Researcher: The target is human syntenin 1, with this sequence: GAMDPRTITMHKDSTGHVGFIFKNGKITSIVKDSSAARNGLLTEHNICEINGQNVIGLKDSQIADILSTSGTVVTITIMPAF

The starting binder is an antibody Fv: VH: EVQLQQSGAELVKPGASVKLSCTASGFTIRSYNMHWVKQRPEQGLEWIGRIVARNGETRYDPKFQGKATITADTSSNSAYLQVSSLTSEDTAVYYCARDTWTGLGMAYWGQGTSVTVSS VL: DIQMTQTTSSLSASLGDRVTISCRASQDIDHYVNWYQQKPDGTVKLLIYYTNNLESGVPSRFSGSGSGTDYSLTISNLEQEDVATYFCQQTGSDPITFGGGTKLEIK

Computed backbone of the complex, before any changes:
């Protein structure tokens, strides 16, 4: 069957961060002891949605702004990057 | 384009206070953390503290607790640093900076504001 | 507080050289290390964050590495524009602290 998207829900810490790095819309690193790490966010996956908003094709600065303006709960839909 | 524009140089007397401003363009400070950093002549960089501009929560290096006050005004898209009870040790360049969205680095810096404390 | 030590306060190198600037933390900081360039005019730029992530717009001749307490910044193929002071920074524990800086000169 088709590869299913994965949905990961994270919570911002007291400084407003969930703990991953992305470049060109792809998650490249997970910060140790972060919400991203605890909830199993995966590297080498493209970010497709953030809190239901489609982010495919957006510049990294646009994606970063969406994450920054989000509330405490950050839900991200990802798919493997190929 | 993201820019941080800081207020102009200050010449102030010992014992006075000074309030420095840092105005953002190209982003809203409400969505980010803002930092202040001190650099005395011929010395390195010292973190003063940060503010979560959305709610006004601050964190300071203990060395600056009671000496520095960081505030933000989201309506003017500006952060401020007040330094009180000035002495010659407060003569420095003061920078404001914005986090990355990850909080793993200070990606954008203002041009710095020179403060000179002299009698 | 976590102290960040850059034991080399100044460094002189030739164009085209590879230089490495070291930074040691007083305790394990788990890759929470960033590197900044301060030009002679006072302009500060983030180069590397979280040990080895290159900031957008920074030339690929800059790289970072390290773990535990020992971290480094490497500049390959040194260029004249690289004349600056380089600071490491830890963000793993408040208060955020910087190394003392390493001034790079071209001879």
């Amino acid at each position: 069957g088709a590869m299913d998207p994965r949905t990961i829900t994270m919570h911002k810490d007291s400084t407003g961060h969930v703990g991953f790095i992305f470049k060109n819309g792809k998650i490249t690193s997970i910060v140790k002891d972060s919400s991203a790490a605890r909830n199993g966010l995966l590297t080498e996956h493209n970010i497709c949605e953030i809190n239901g908003q489609n982010v495919i094709g957006l510049k990294d600065s646009q994606i970063a702004d969406i994450l920054s303006t989000s509330g405490t709960v950050v839900t991200i839909t990802i798919m493997p990057a190929f | 384009e993201v820019q941080l524009q800081q207020s102009g140089a200050e010449l102030v007397k010992p014992g006075a206070s000074v309030k420095l401003s840092c105005t953002a363009s190209g982003f809203t400070i409400r969505s980010y953390n803002m930092h202040w950093v001190k650099q005395r002549p011929e010395q390195g960089l010292e973190w003063i503290g940060r503010i979560v501009a959305r709610n006004g929560e601050t964190r300071y290096d203990p060395k600056f607790q009671g000496k520095a006050t960081i505030t933000a005004d989201t309506s003017s898209n500006s952060a401020y640093l007040q330094v009180s009870s000035l002495t010659s040790e407060d003569t420095a360049v003061y920078y404001c900076a914005r986090d990355t969205w990850t909080g793993l680095g200070m990606a954008y810096w203002g041009q710095g504001t020179s403060v000179t404390v002299s009698s | 507080d976590i102290q960040m030590t850059q034991t080399t306060s100044s460094l002189s190198a030739s164009l085209g050289d590879r230089v490495t600037i070291s930074c040691r933390a007083s305790q394990d900081i788990d890759h929470y290390v960033n590197w900044y360039q301060q030009k002679p005019d006072g302009t500060v730029k983030l180069l590397i964050y979280y040990t080895n992530n290159l900031e957008s717009g920074v030339p690929s001749r800059f790289s970072g590495s390290g773990s535990g307490t020992d971290y480094s910044l490497t500049i390959s193929n040194l260029e004249q524009e690289d004349v600056a002071t380089y600071f490491c920074q830890q963000t793993g524990s408040d208060p955020i602290t910087f190394g003392g800086g390493t001034k790079l000169e071209i001879k």

Where does it sit?

Modeller: All structures and binding effects here are computed, not measured. The site includes target strand residues F20 to F22, helix residues A64 and L67 to T69, and loops around H17 and V31. Target residues have no prefix, while H: and L: mark the antibody's heavy and light chains, each numbered sequentially.

Researcher: The first step is L:Y32H, in CDR-L1. What happens?

Modeller: The tyrosine rests against V31 and hydrogen bonds to the backbone of K32. The mutation is expected to enhance affinity, so this variant becomes the parent sequence, the best so far and the base for further steps. Histidine only grazes V31, and the contacts do not explain the gain.

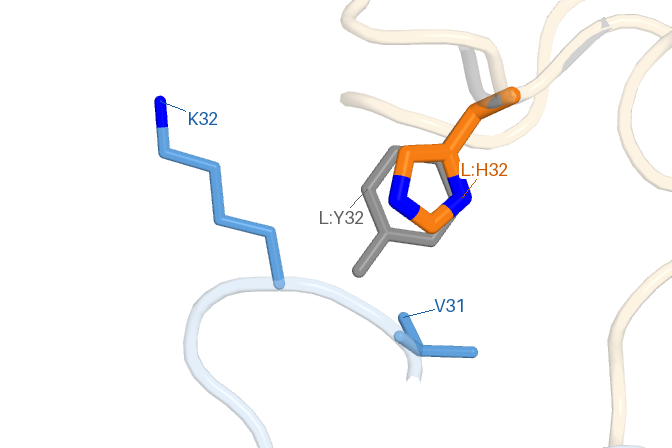
L:Y32H beside V31 and K32, with the old side chain gray, the new one orange and target residues blue. Dashes in these pictures mark polar contacts in a single prediction; the text follows the consensus of the predictions, so the two can differ.

Researcher: What about H:L104K, in CDR-H3?

Modeller: The leucine lies against I21 and V31. Computed binding goes down sharply, and the leucine stays. The lysine variant has no reliable modelled pose, but a charged group is probably a poor match for these nonpolar side chains.

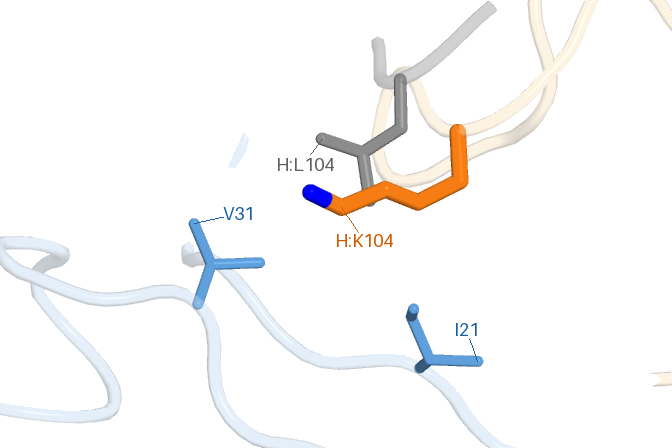
H:L104K with target residues I21 and V31.

Researcher: And H:W101L, in the same loop?

Modeller: The tryptophan nestles among F20, F22, A64 and L67, between strand and helix. Replacing it brings a large predicted loss, and the complex cannot be placed with confidence. Leucine is also hydrophobic, but is likely too small to fill the space taken by the broad indole ring.

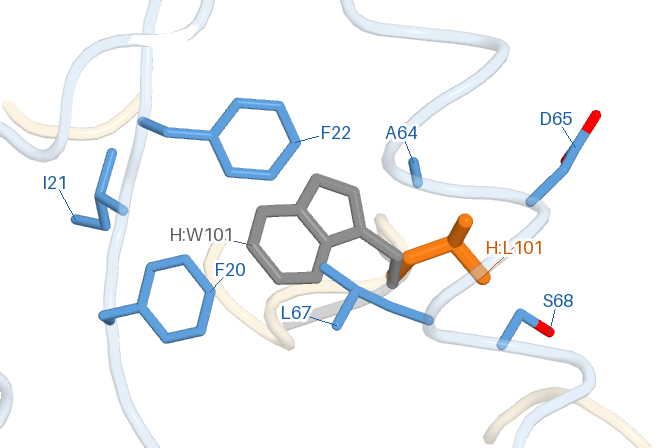
H:W101L with target residues including F20, F22, A64 and L67.

Researcher: How does H:D99Q fare?

Modeller: This CDR-H3 aspartate hydrogen bonds to H17 in the parent sequence. The variant underperforms in silico. Glutamine still bonds to H17 and adds a bond to the backbone of T15, so an extra hydrogen bond is no guarantee of improvement. The lost negative charge may matter more.

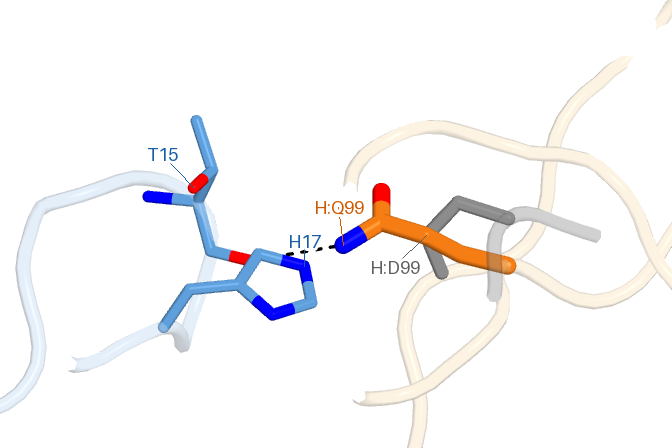
H:D99Q with target residues T15 and H17.

Researcher: What does L:D30Y do in CDR-L1?

Modeller: The aspartate sits against K32. The mutation is predicted to be harmful. Tyrosine also touches K32, but it offers no opposite charge to that lysine, which may account for the loss.

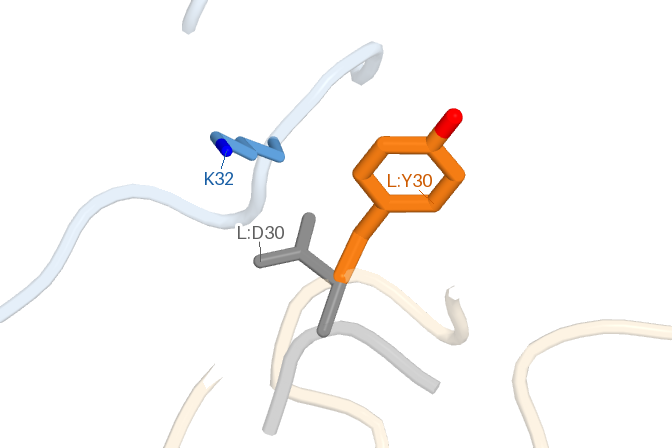
L:D30Y with target residue K32.

Researcher: L:Y49A changes a framework position. Does that residue reach the target?

Modeller: Yes, the tyrosine leans on I21. Alanine is expected to reduce affinity. It makes no stable target contact, and although L:N53 gains a hydrogen bond to S29, that apparently does not repay the loss of the ring against a nonpolar surface.

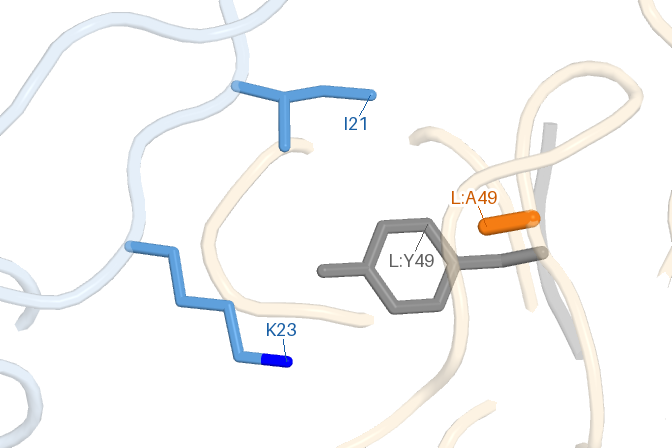
L:Y49A with target residues I21 and K23.

Researcher: Back in CDR-H3, what comes of H:D99N?

Modeller: The parent sequence still has the aspartate bonded to H17. The predicted loss is large. Asparagine keeps that bond, and the backbone of H:T102 gains one to H17 as well. Since asparagine is nearly the same shape as aspartate, and both neutral amides do worse, charge is the likely requirement. The contacts leave unclear why asparagine costs more than glutamine.

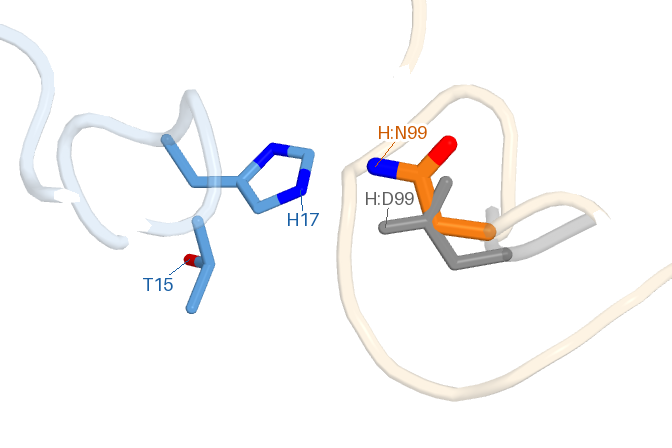
H:D99N with target residues T15 and H17.

Researcher: What about H:S31H, in CDR-H1?

Modeller: The serine touches S68 on the helix. Computed binding goes up, and the mutation joins L:Y32H in the parent sequence. Histidine keeps the S68 contact and extends to T69, so the larger side chain probably helps by covering more of the helix.

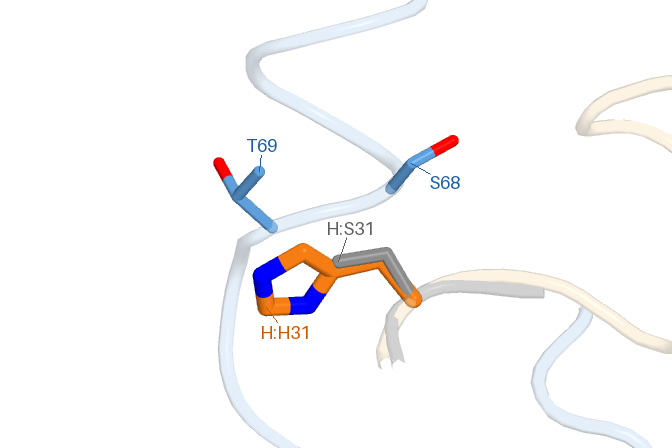
H:S31H with target residues S68 and T69.

Researcher: How does H:T102N compare with that?

Modeller: This CDR-H3 threonine only brushes H17, F20 and I21. The variant outperforms the parent sequence in silico by a wide margin and replaces it. Asparagine hydrogen bonds to the backbone of F20, while the backbone bond from H:W101 to H17 disappears. Backbone groups along a strand edge are good partners for an amide, and this bond plausibly anchors the loop better.

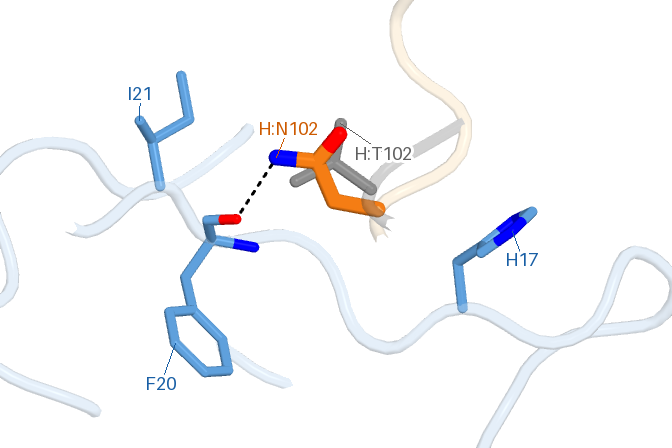
H:T102N with target residues H17, F20 and I21.

Researcher: And H:V52I, in CDR-H2?

Modeller: The valine makes glancing contact with S14 and T15. Computed binding is about the same, so the mutation is not carried forward. Isoleucine settles against T15, but the backbone bond from H:G103 to H17 is lost, and the two effects may cancel.

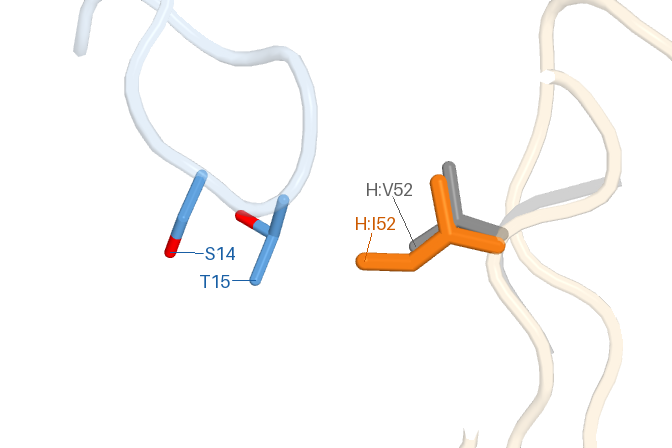
H:V52I with target residues S14 and T15.

Researcher: What happens with H:Y32I, in CDR-H1?

Modeller: This tyrosine lies against S68. The mutation is expected to reduce affinity. Isoleucine hardly reaches S68, and both H:D99 and the backbone of H:G103 lose their hydrogen bonds to H17. A shorter, branched side chain may give less support to the way nearby CDR-H3 meets the target.

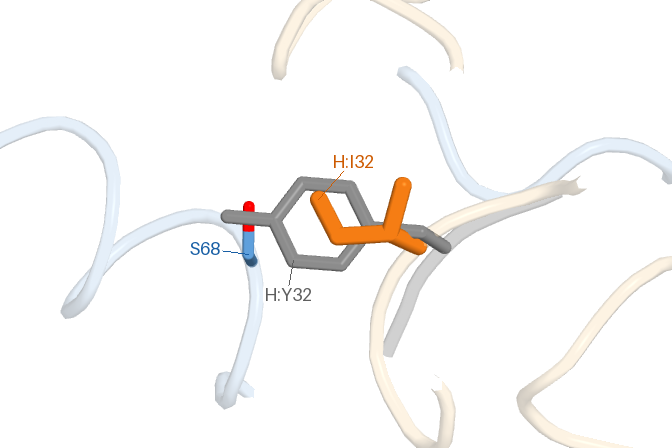
H:Y32I with target residue S68.

Researcher: And H:I29V, in the same loop?

Modeller: The isoleucine has no lasting contact with the target. The change is predicted to be harmless, with no clear gain, and is not kept. Valine also stays off the target, which probably explains the tolerance. H:Y32 picks up a hydrogen bond to D65, without evident benefit.

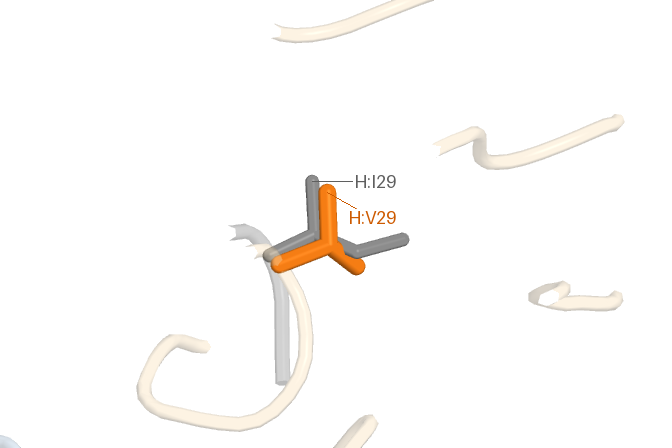
H:I29V, with no target residue close enough to be drawn.

Researcher: How does H:Y32R fare?

Modeller: In the parent sequence the tyrosine still rests on S68. Computed binding is essentially unchanged, so tyrosine stays. Arginine forms a salt bridge with D65, which may make up for the missing ring in a way isoleucine cannot.

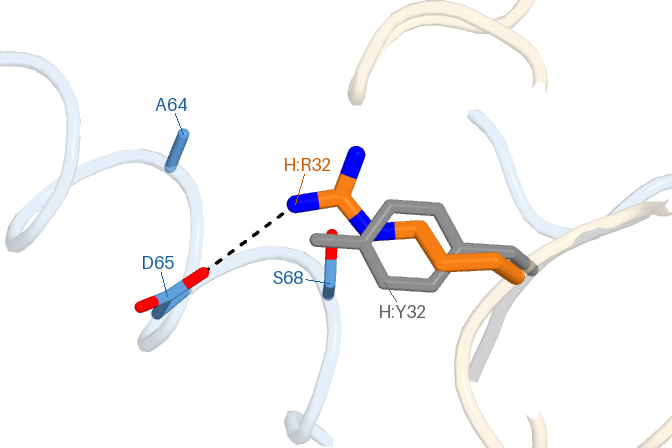
H:Y32R with target residues A64, D65 and S68.

Researcher: What does H:W101I do?

Modeller: The tryptophan spans F20, F22, A64 and L67. The mutation is predicted to be very harmful. Isoleucine retains only F22 and A64, while H:N102 loses its bond to the F20 backbone and H:Y32 comes away from S68. Together with the leucine result, this suggests that the large ring both fills the pocket and holds neighbouring contacts in place.

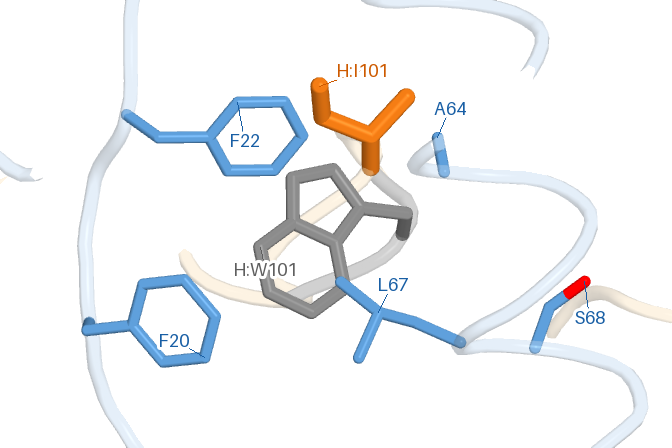
H:W101I with target residues F20, F22, A64, L67 and S68.

Researcher: What about L:G92Y, in CDR-L3?

Modeller: The glycine does not consistently touch the target. The variant performs on a par with the parent sequence in silico and is not adopted. Tyrosine finds no stable contact either, so the added bulk probably lies outside the interface.

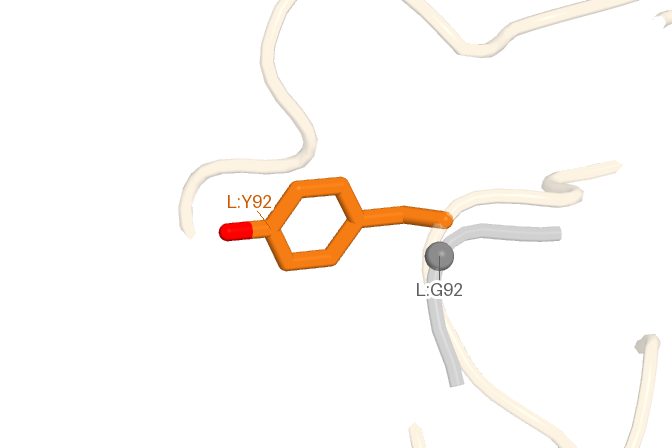
L:G92Y, with no target residue near enough to be drawn.

Researcher: Which design is the best overall?

Modeller: It is L:Y32H + H:S31H + H:T102N, which has a large predicted gain over the start and a confidently modelled interface. Its sequence is: VH: EVQLQQSGAELVKPGASVKLSCTASGFTIRHYNMHWVKQRPEQGLEWIGRIVARNGETRYDPKFQGKATITADTSSNSAYLQVSSLTSEDTAVYYCARDTWNGLGMAYWGQGTSVTVSS VL: DIQMTQTTSSLSASLGDRVTISCRASQDIDHHVNWYQQKPDGTVKLLIYYTNNLESGVPSRFSGSGSGTDYSLTISNLEQEDVATYFCQQTGSDPITFGGGTKLEIK

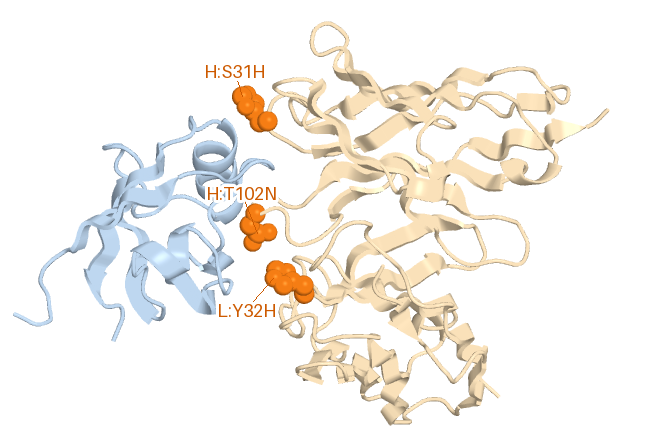
The whole final complex, with the target pale blue, the binder pale orange and the side chains changed by L:Y32H + H:S31H + H:T102N as orange spheres.

Researcher: So what does this target want from a binder?

Modeller: The predictions favor an interface built around CDR-H3. That means a large aromatic at H:W101 between strand and helix, an amide at H:N102 for the F20 backbone, an acid at H:D99 beside H17, and a nonpolar side chain at H:L104 against I21 and V31. The rings of L:Y49 and L:Y50 help cover that same patch.

Around this core, they favor histidine at H:31, reaching S68 and T69, and aspartate over tyrosine at L:30, next to K32. Histidine is also preferred to tyrosine at L:32, for unclear reasons. H:32 accepts tyrosine or arginine, each of which engages the helix, while the mutations at H:29, H:52 and L:92 make little difference.

They argue most strongly against shrinking H:W101 to an aliphatic residue, putting lysine at H:104 and neutralizing H:D99, especially with asparagine. Removing the ring of L:Y49 or placing isoleucine at H:32 is also expected to reduce affinity.